# Reading mutations in a minibinder against cold shock-like protein CspA

The starting design is a helical, 86-residue minibinder that sits across exposed strands and neighbouring loops of cold shock-like protein CspA from Alphaproteobacteria.

Target sequence (possibly one domain): MEEQFESTGESPETTVEIHGVVKWFDSVKGYGFLVPDNGAADVLVHSSCLRQFGRDTLEEGATITCEAVQRPKGMQASKILEIDDSTAVQTAPIRPADKNPETAVVPVGDFEVAVVKWFNRARGYGFVTRGDGTPDIFVHMETLRRFGVRELVPGQEVSVRFGEGPKGLMVAEISASDAADEAPEGAH

Starting binder: SEERRREAKELLERRADELGIEVFNLAPMIFSYHEYKEYVENGEASKFVLRELKKLEKKMKRLGLIEFYEEYEDLYEDLMYEFASQ

Modelled complex:
């Protein structure tokens, strides 16, 4: 969807300066959101805007100063002014990680190899599989955050411990290589 | 709406009973089908996604779930929320 006029022209002067914190950014889908410090509505950051600043991705918790414009679908960043990664990753004091029934499951066995079926960052969940004929295993975003996994892509190999939750198998612990996920299935 | 979500959840549970499988094994098929179709529609489907989608379509056709998905596609987000939040 395009609003081509005035997207490059600041002549109408409807931009506002936003200072906020990255809520999440999905490098596969090419967008994410900021939470403004002043409590205003979340601001969309598209990868094209980010690339103009010289970045390809954003870390959750990073602090951004940007210009934003009001679009029909909501506020959207038009120009990044500054990114401060020193604030990234460490928003944990507010995270209610100790007792969340939706992500709390007691693992039954040791780590097993599984493959990511898909993971949707906007929705905060996905599934991994151990292969045909086995039940899919649910994975929640909170579990990824707890174990330092920033993203999962279909076909990616992961190591998981899981257990039975109220609605089936759920990942309790997960480990994935963060060292640049080069096509892990290149051997086939 | 909440009433539509409840109706869709009940239909899915009834379908699972009719098929003799657990609803938490049925619902992920529908969710994966939706997600994989989005990868294809966005031009982002890898060989892995295409292979998995083909296998999934075959299974869902045999189980009659394609018609269910097409009827309730507009409630996909609601169905996912209901099953993920329990």
């Amino acid at each position: 969807m395009e609003e081509q006029f005035e997207s490059t022209g600041e002549s109408p002067e409807t931009t506002v300066e936003i200072h906020g914190v990255v809520k999440w950014f999905d490098s596969v889908k090419g967008y994410g959101f900021l939470v403004p410090d002043n409590g205003a509505a979340d601001v969309l950051v598209h990868s094209s805007c980010l690339r103009q600043f010289g970045r390809d991705t954003l870390e959750e918790g990073a602090t951004i100063t940007c210009e934003a414009v009001q679009r029909p679908k909501g506020m959207q960043a038009s120009k990044i002014l500054e990114i401060d990664d020193s604030t990234a990753v460490q928003t944990a004091p507010i995270r209610p990680a100790d007792k969340n029934p939706e992500t709390a499951v007691v693992p039954v066995g040791d780590f097993e190899v599984a493959v990511v079926k898909w993971f949707n960052r906007a929705r905060g969940y996905g599934f991994v599989t151990r292969g045909d004929g086995t039940p899919d295993i649910f994975v929640h975003m909170e579990t990824l955050r707890r174990f330092g996994v920033r993203e999962l892509v279909p076909g990616q190999e992961v190591s998981v411990r899981f257990g039975e939750g109220p609605k089936g198998l759920m990942v309790a612990e997960i480990s994935a290589s963060d060292a640049a996920d080069e096509a892990p299935e290149g051997a086939h | 709406s909440e009433e539509r979500r409840r109706e869709a959840k009940e239909l899915l549970e009834r379908r699972a009973d009719e098929l003799g499988i657990e609803v938490f094994n049925l619902a992920p098929m529908i969710f994966s089908y939706h997600e994989y179709k989005e990868y294809v529609e966005n031009g982002e489907a890898s060989k892995f996604v295409l292979r998995e989608l083909k296998k999934l379509e075959k299974k869902m056709k045999r189980l009659g779930l394609i018609e269910f998905y097409e009827e309730y596609e507009d409630l996909y987000e609601d169905l996912m929320y209901e099953f993920a939040s329990q």

Binder helix 2 lies over the target's Trp118 and Phe127, helix 3 covers Val115 and Pro154, and helix 5 and the tail reach Arg123, Tyr125 and Phe138. All structures and binding effects here are model predictions, so experiments might disagree.

Each variant is built on and compared with the reference, the best design so far, which is initially the starting binder.

## K55H and Q86R

Binder Lys55 forms a salt bridge with target Asp132, while Gln86 rests against target Lys167. With both mutated, predicted binding is about the same, and neither change is kept. His55 only grazes Asp132, and Arg86 puts positive charge beside Lys167 while still touching it. The salt bridge seems dispensable, though the two effects could offset each other.

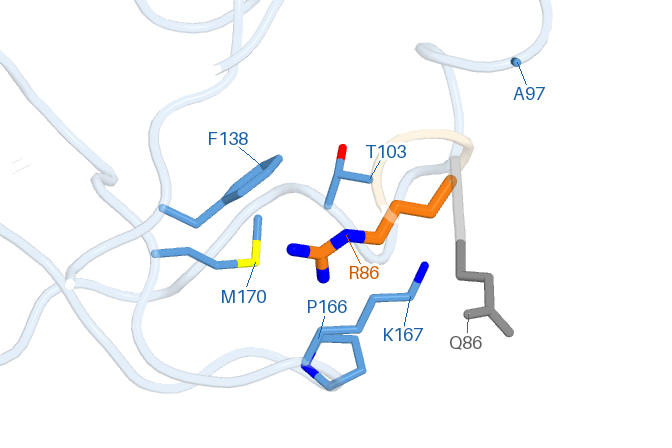
Q86R near target Lys167 and Pro166, with the old side chain gray, the new one orange and target residues blue. Throughout, dashed lines are the polar contacts of just the one model drawn; only those that persist from model to model count as bonds in the text.

## N25L

Asn25, in binder helix 2, just brushes target Pro135. Leucine here is predicted to weaken binding greatly and is dropped. The variant has no reliable docked position. So faint an original contact doesn't explain a loss this large.

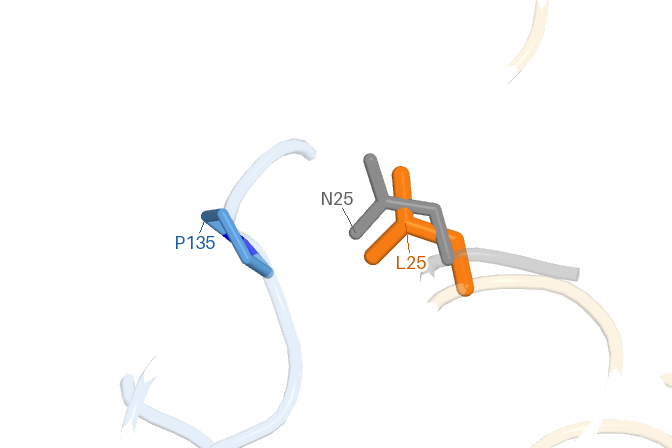
N25L beside target Pro135.

## E2K

Glu2, in binder helix 1, has no lasting contact with the target. Reversing its charge is predicted to strengthen binding, and this variant becomes the reference. Lys2 also stays clear, and binder Phe48 loses contact with target Lys117. Contacts don't account for the gain, but long-range electrostatics might, since both chains are acidic overall.

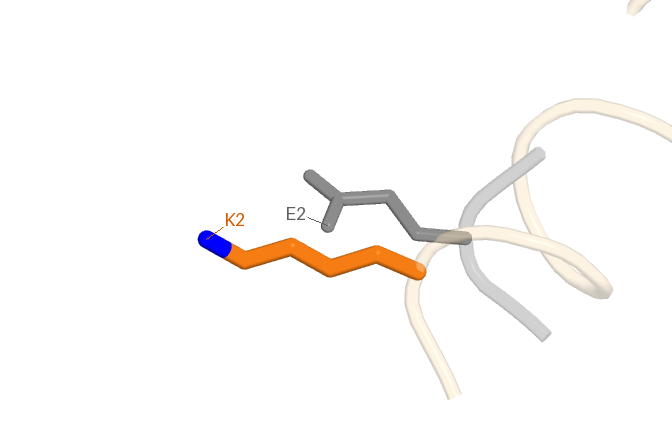
E2K, with no target residue close enough to draw.

## S46V

Binder Ser46 sits in the loop before helix 3, at the edge of target Pro154. Predicted binding is much weaker with valine, so serine stays. The model cannot settle on a placement for this variant. Possibly a branched side chain suits the loop poorly and disturbs the helix that follows.

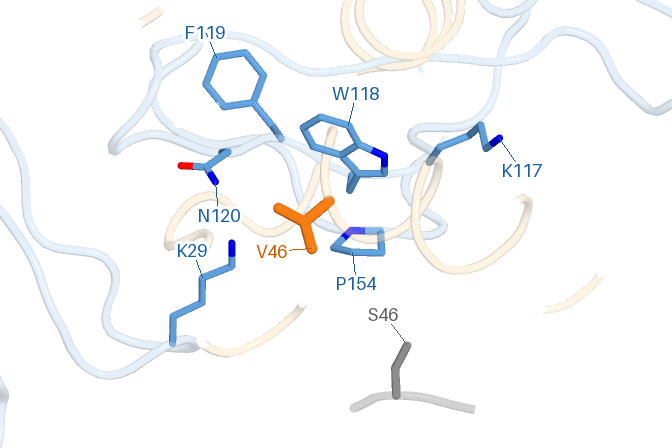
S46V near target Pro154, Phe119 and Lys117.

## E77Q

Glu77, in binder helix 5, makes a salt bridge with target Arg123. Glutamine leaves predicted binding essentially unchanged and is not adopted. Gln77 hydrogen-bonds to the same arginine, suggesting that a neutral polar partner can stand in for the charge.

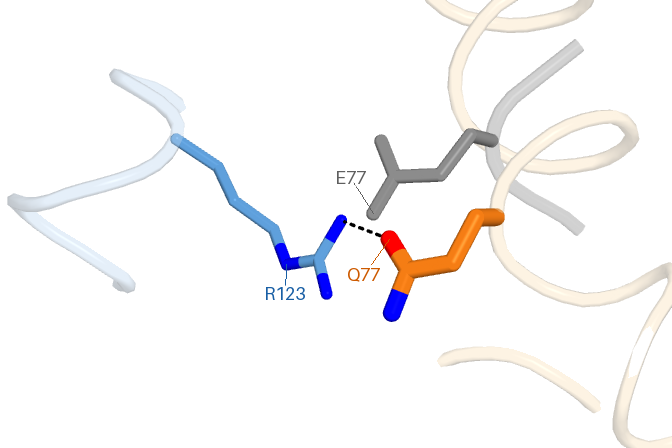
E77Q beside target Arg123.

## F83L

Binder Phe83, late in helix 5, lies against the target's Tyr125 and Phe127. Swapping it for leucine is predicted to weaken binding, and the reference stands. Leu83 makes no consistent contact, and binder Ala84 comes off Tyr125. The smaller side chain probably cannot match a ring's reach into this aromatic patch.

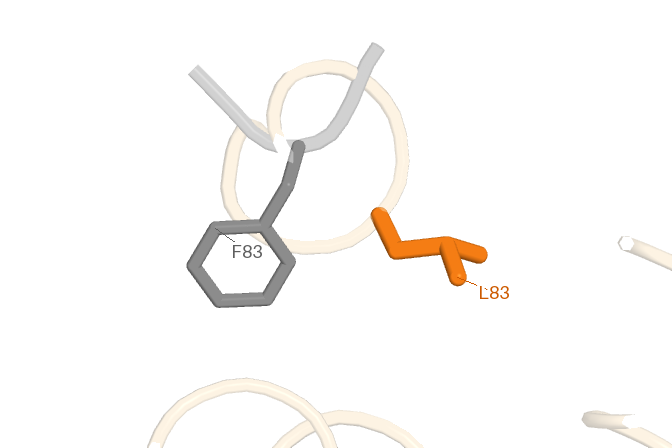
F83L, with no target residue within drawing range.

## E35Y and Y36N

In binder helix 2, Glu35 touches target Trp118 and hydrogen-bonds to Asn120. Tyr36 presses against target Lys117 and Trp118 and hydrogen-bonds to the Lys117 backbone. Together the mutations give far weaker predicted binding and are discarded. No dependable binding arrangement emerges. Disrupting both packing and hydrogen bonds around Trp118 is a likely cause, but neither mutation can be singled out.

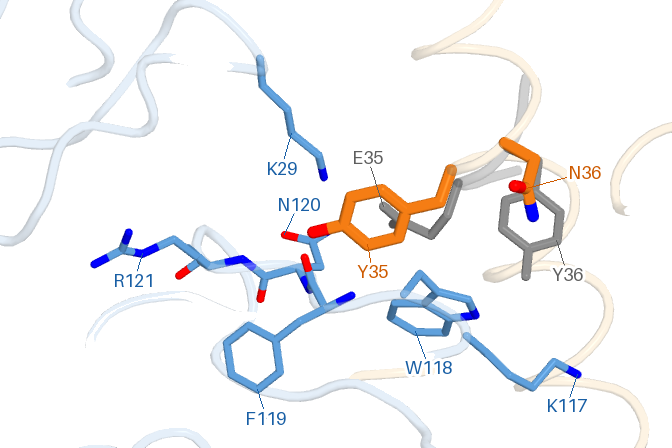
E35Y and Y36N near target Lys117, Trp118 and Asn120.

## F48T

Phe48, in binder helix 3, covers target Val115, Pro154 and Gly155. Threonine is predicted to weaken binding sharply, so it is left behind. Thr48 has no persistent contact, and the binder shifts on the target. This nonpolar patch appears to need more hydrophobic bulk than threonine offers.

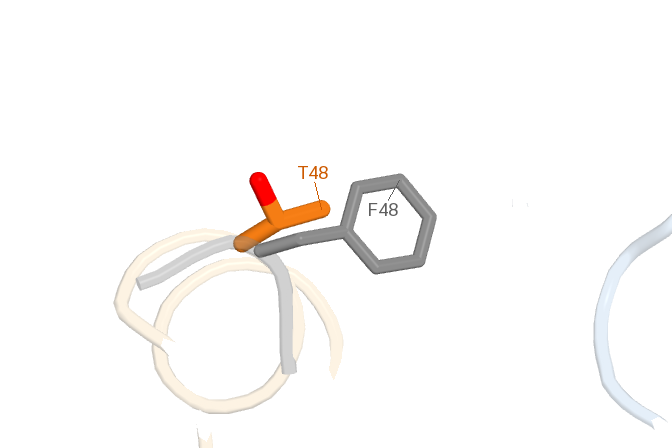
F48T, with no target residue near enough to show.

## M80Y and F83L

Binder Met80 contacts target Arg123 and Tyr125, with a backbone hydrogen bond to the latter, while Phe83 meets Tyr125 and Phe127. For this pair, predicted binding is much weaker, and neither mutation carries forward. Tyr80 touches the same two residues but loses the hydrogen bond. Leu83 disengages, binder Ala84 leaves Tyr125, and the binder moves. F83L alone costs less, so the rigid tyrosine probably adds to the damage where flexible methionine fits.

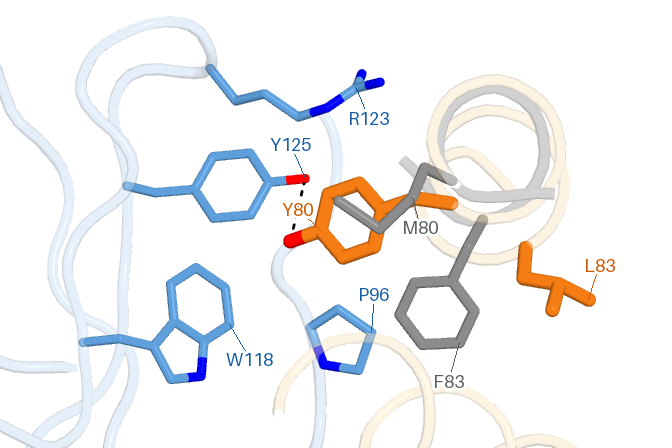
M80Y and F83L with target Trp118, Arg123 and Tyr125.

## E44L and E73K

Both positions are in binder loops: Glu44 leans on target Val28 and Lys29, and Glu73 has no regular partner. The combination is predicted to strengthen binding and joins E2K in the reference. Leu44 keeps only the Lys29 contact, and Lys73 remains off the interface. As with E2K, reduced negative charge may help, though the credit cannot be divided between these mutations.

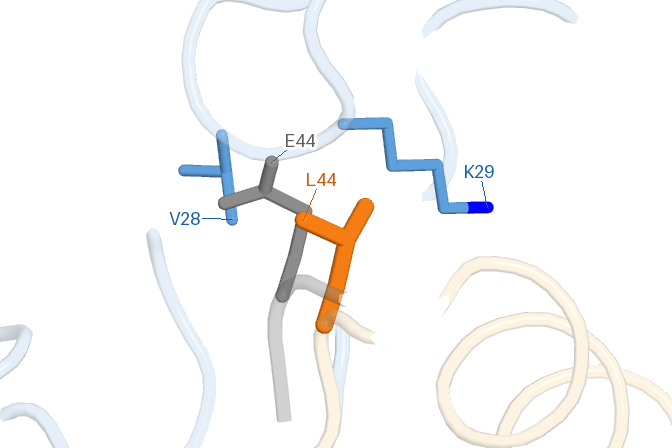
E44L beside target Val28 and Lys29.

## F31L and S46G

Phe31, in binder helix 2, now rests on target Trp118 and Tyr125, while Ser46 makes no sustained contact. Predicted binding hardly changes with this pair, which is not kept. Leu31 holds Trp118 but loses Tyr125, Gly46 stays clear, and binder Glu82 gains a backbone hydrogen bond with target Lys167. Leucine may be enough at 31. That glycine is tolerated here, unlike valine earlier, fits a preference for small residues at 46.

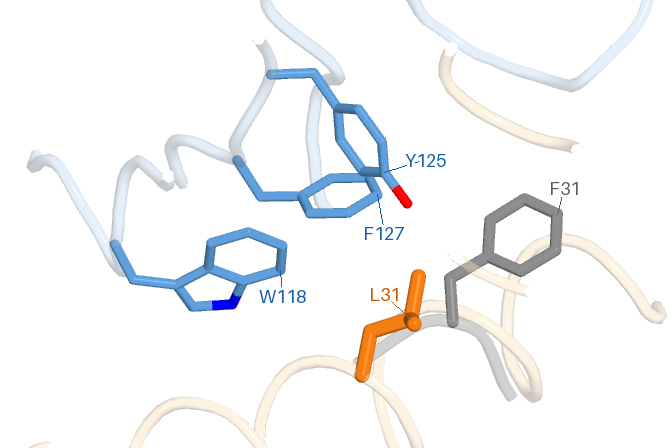
F31L with target Trp118, Tyr125 and Phe127.

## F24L

Phe24, in binder helix 2, lies along target Lys167. Leucine makes little difference to predicted binding, and the reference keeps phenylalanine. Leu24 preserves the contact, so nonpolar surface against the lysine seems sufficient without a ring.

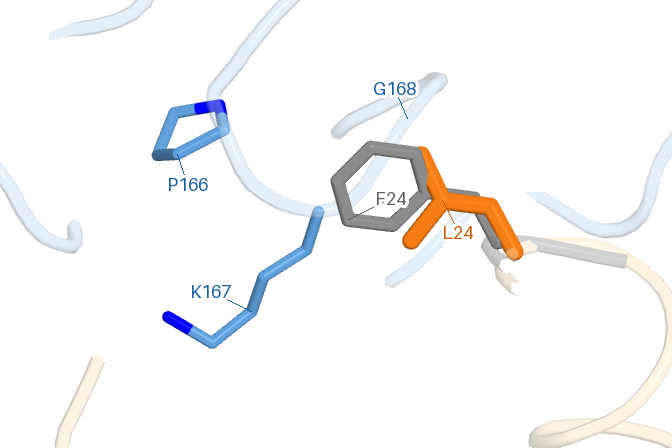
F24L near target Pro166, Lys167 and Gly168.

## F48D

Binder Phe48 still covers target Val115, Pro154 and Gly155. With aspartate, predicted binding is far weaker, and the mutation is set aside. Asp48 merely skims Gly155. Elsewhere, binder Phe31 loses target Tyr125, and Glu82 gains a backbone hydrogen bond with target Lys167. Like threonine, aspartate is small and polar, so lost hydrophobic coverage is the likely common cause.

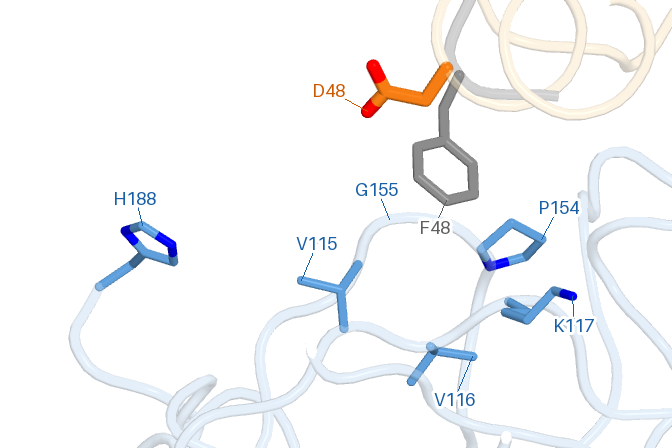
F48D near target Val115, Pro154 and Gly155.

## S85A

Ser85, in the binder's tail, has no stable contact with the target. Alanine is predicted to strengthen binding and enters the reference. Ala85 nestles against target Phe138 and Met170, a greasy surface that plausibly suits a methyl better than a hydroxyl.

The binder also shifts, which may contribute. Its Phe31 trades target Tyr125 for Phe127, Tyr76 meets target Arg123, and Tyr81 forms a backbone hydrogen bond with target Lys167. Binder Glu35 and Tyr39 both lose target Lys29.

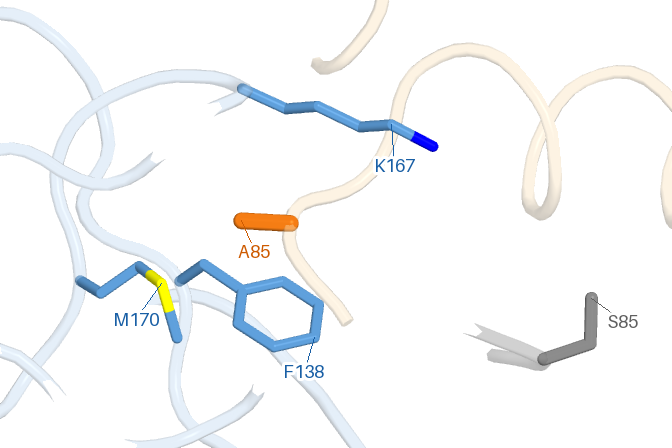
S85A with target Phe138, Lys167 and Met170.

## E77L

Binder Glu77 now both lies against target Arg123 and forms a salt bridge with it. Predicted binding is weaker with leucine, so glutamate remains. Leu77 still touches the arginine but cannot hydrogen-bond to it. Binder Tyr76 loses Arg123, and Tyr81 and Glu82 lose their backbone bonds with target Lys167, although a few contacts form elsewhere. Given the earlier glutamine result, polarity seems to matter more here than charge.

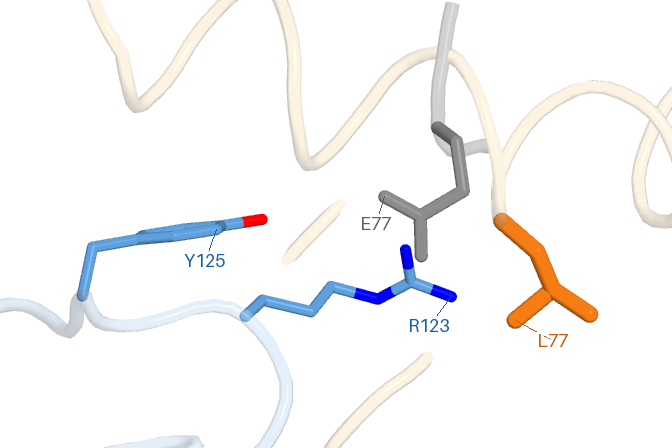
E77L near target Arg123 and Tyr125.

## What this target wants from a binder

The best design carries E2K, E44L, E73K and S85A. Its predicted binding is far stronger than the starting binder's, and its interface is modelled with confidence.

Final binder: SKERRREAKELLERRADELGIEVFNLAPMIFSYHEYKEYVENGLASKFVLRELKKLEKKMKRLGLIEFYEEYKDLYEDLMYEFAAQ

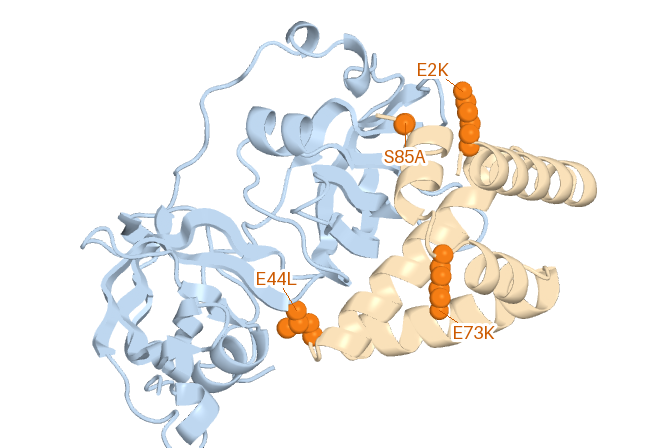
The final complex, with the target pale blue, the binder pale orange and side chains that differ from the start as orange spheres.

The predictions favor a large hydrophobic side chain at binder position 48, over target Val115 and Pro154, and keeping the Glu35 and Tyr36 pair around target Trp118. Binder positions 24 and 31 appear to accept either phenylalanine or leucine.

Toward the binder's C terminus, they favor a hydrogen-bond acceptor at 77 for target Arg123, methionine at 80 against target Tyr125, and alanine at 85 against target Phe138 and Met170. Phenylalanine beats leucine at 83, although it is not among the final design's steady contacts. Fewer acidic residues on the binder's periphery may also help.

The changes to avoid, on these predictions, are small polar residues at 48, valine at 46, leucine at 25 or 77, and the E35Y/Y36N and M80Y/F83L pairs. Positions 25 and 46 show that a residue making almost no contact is not necessarily free to change.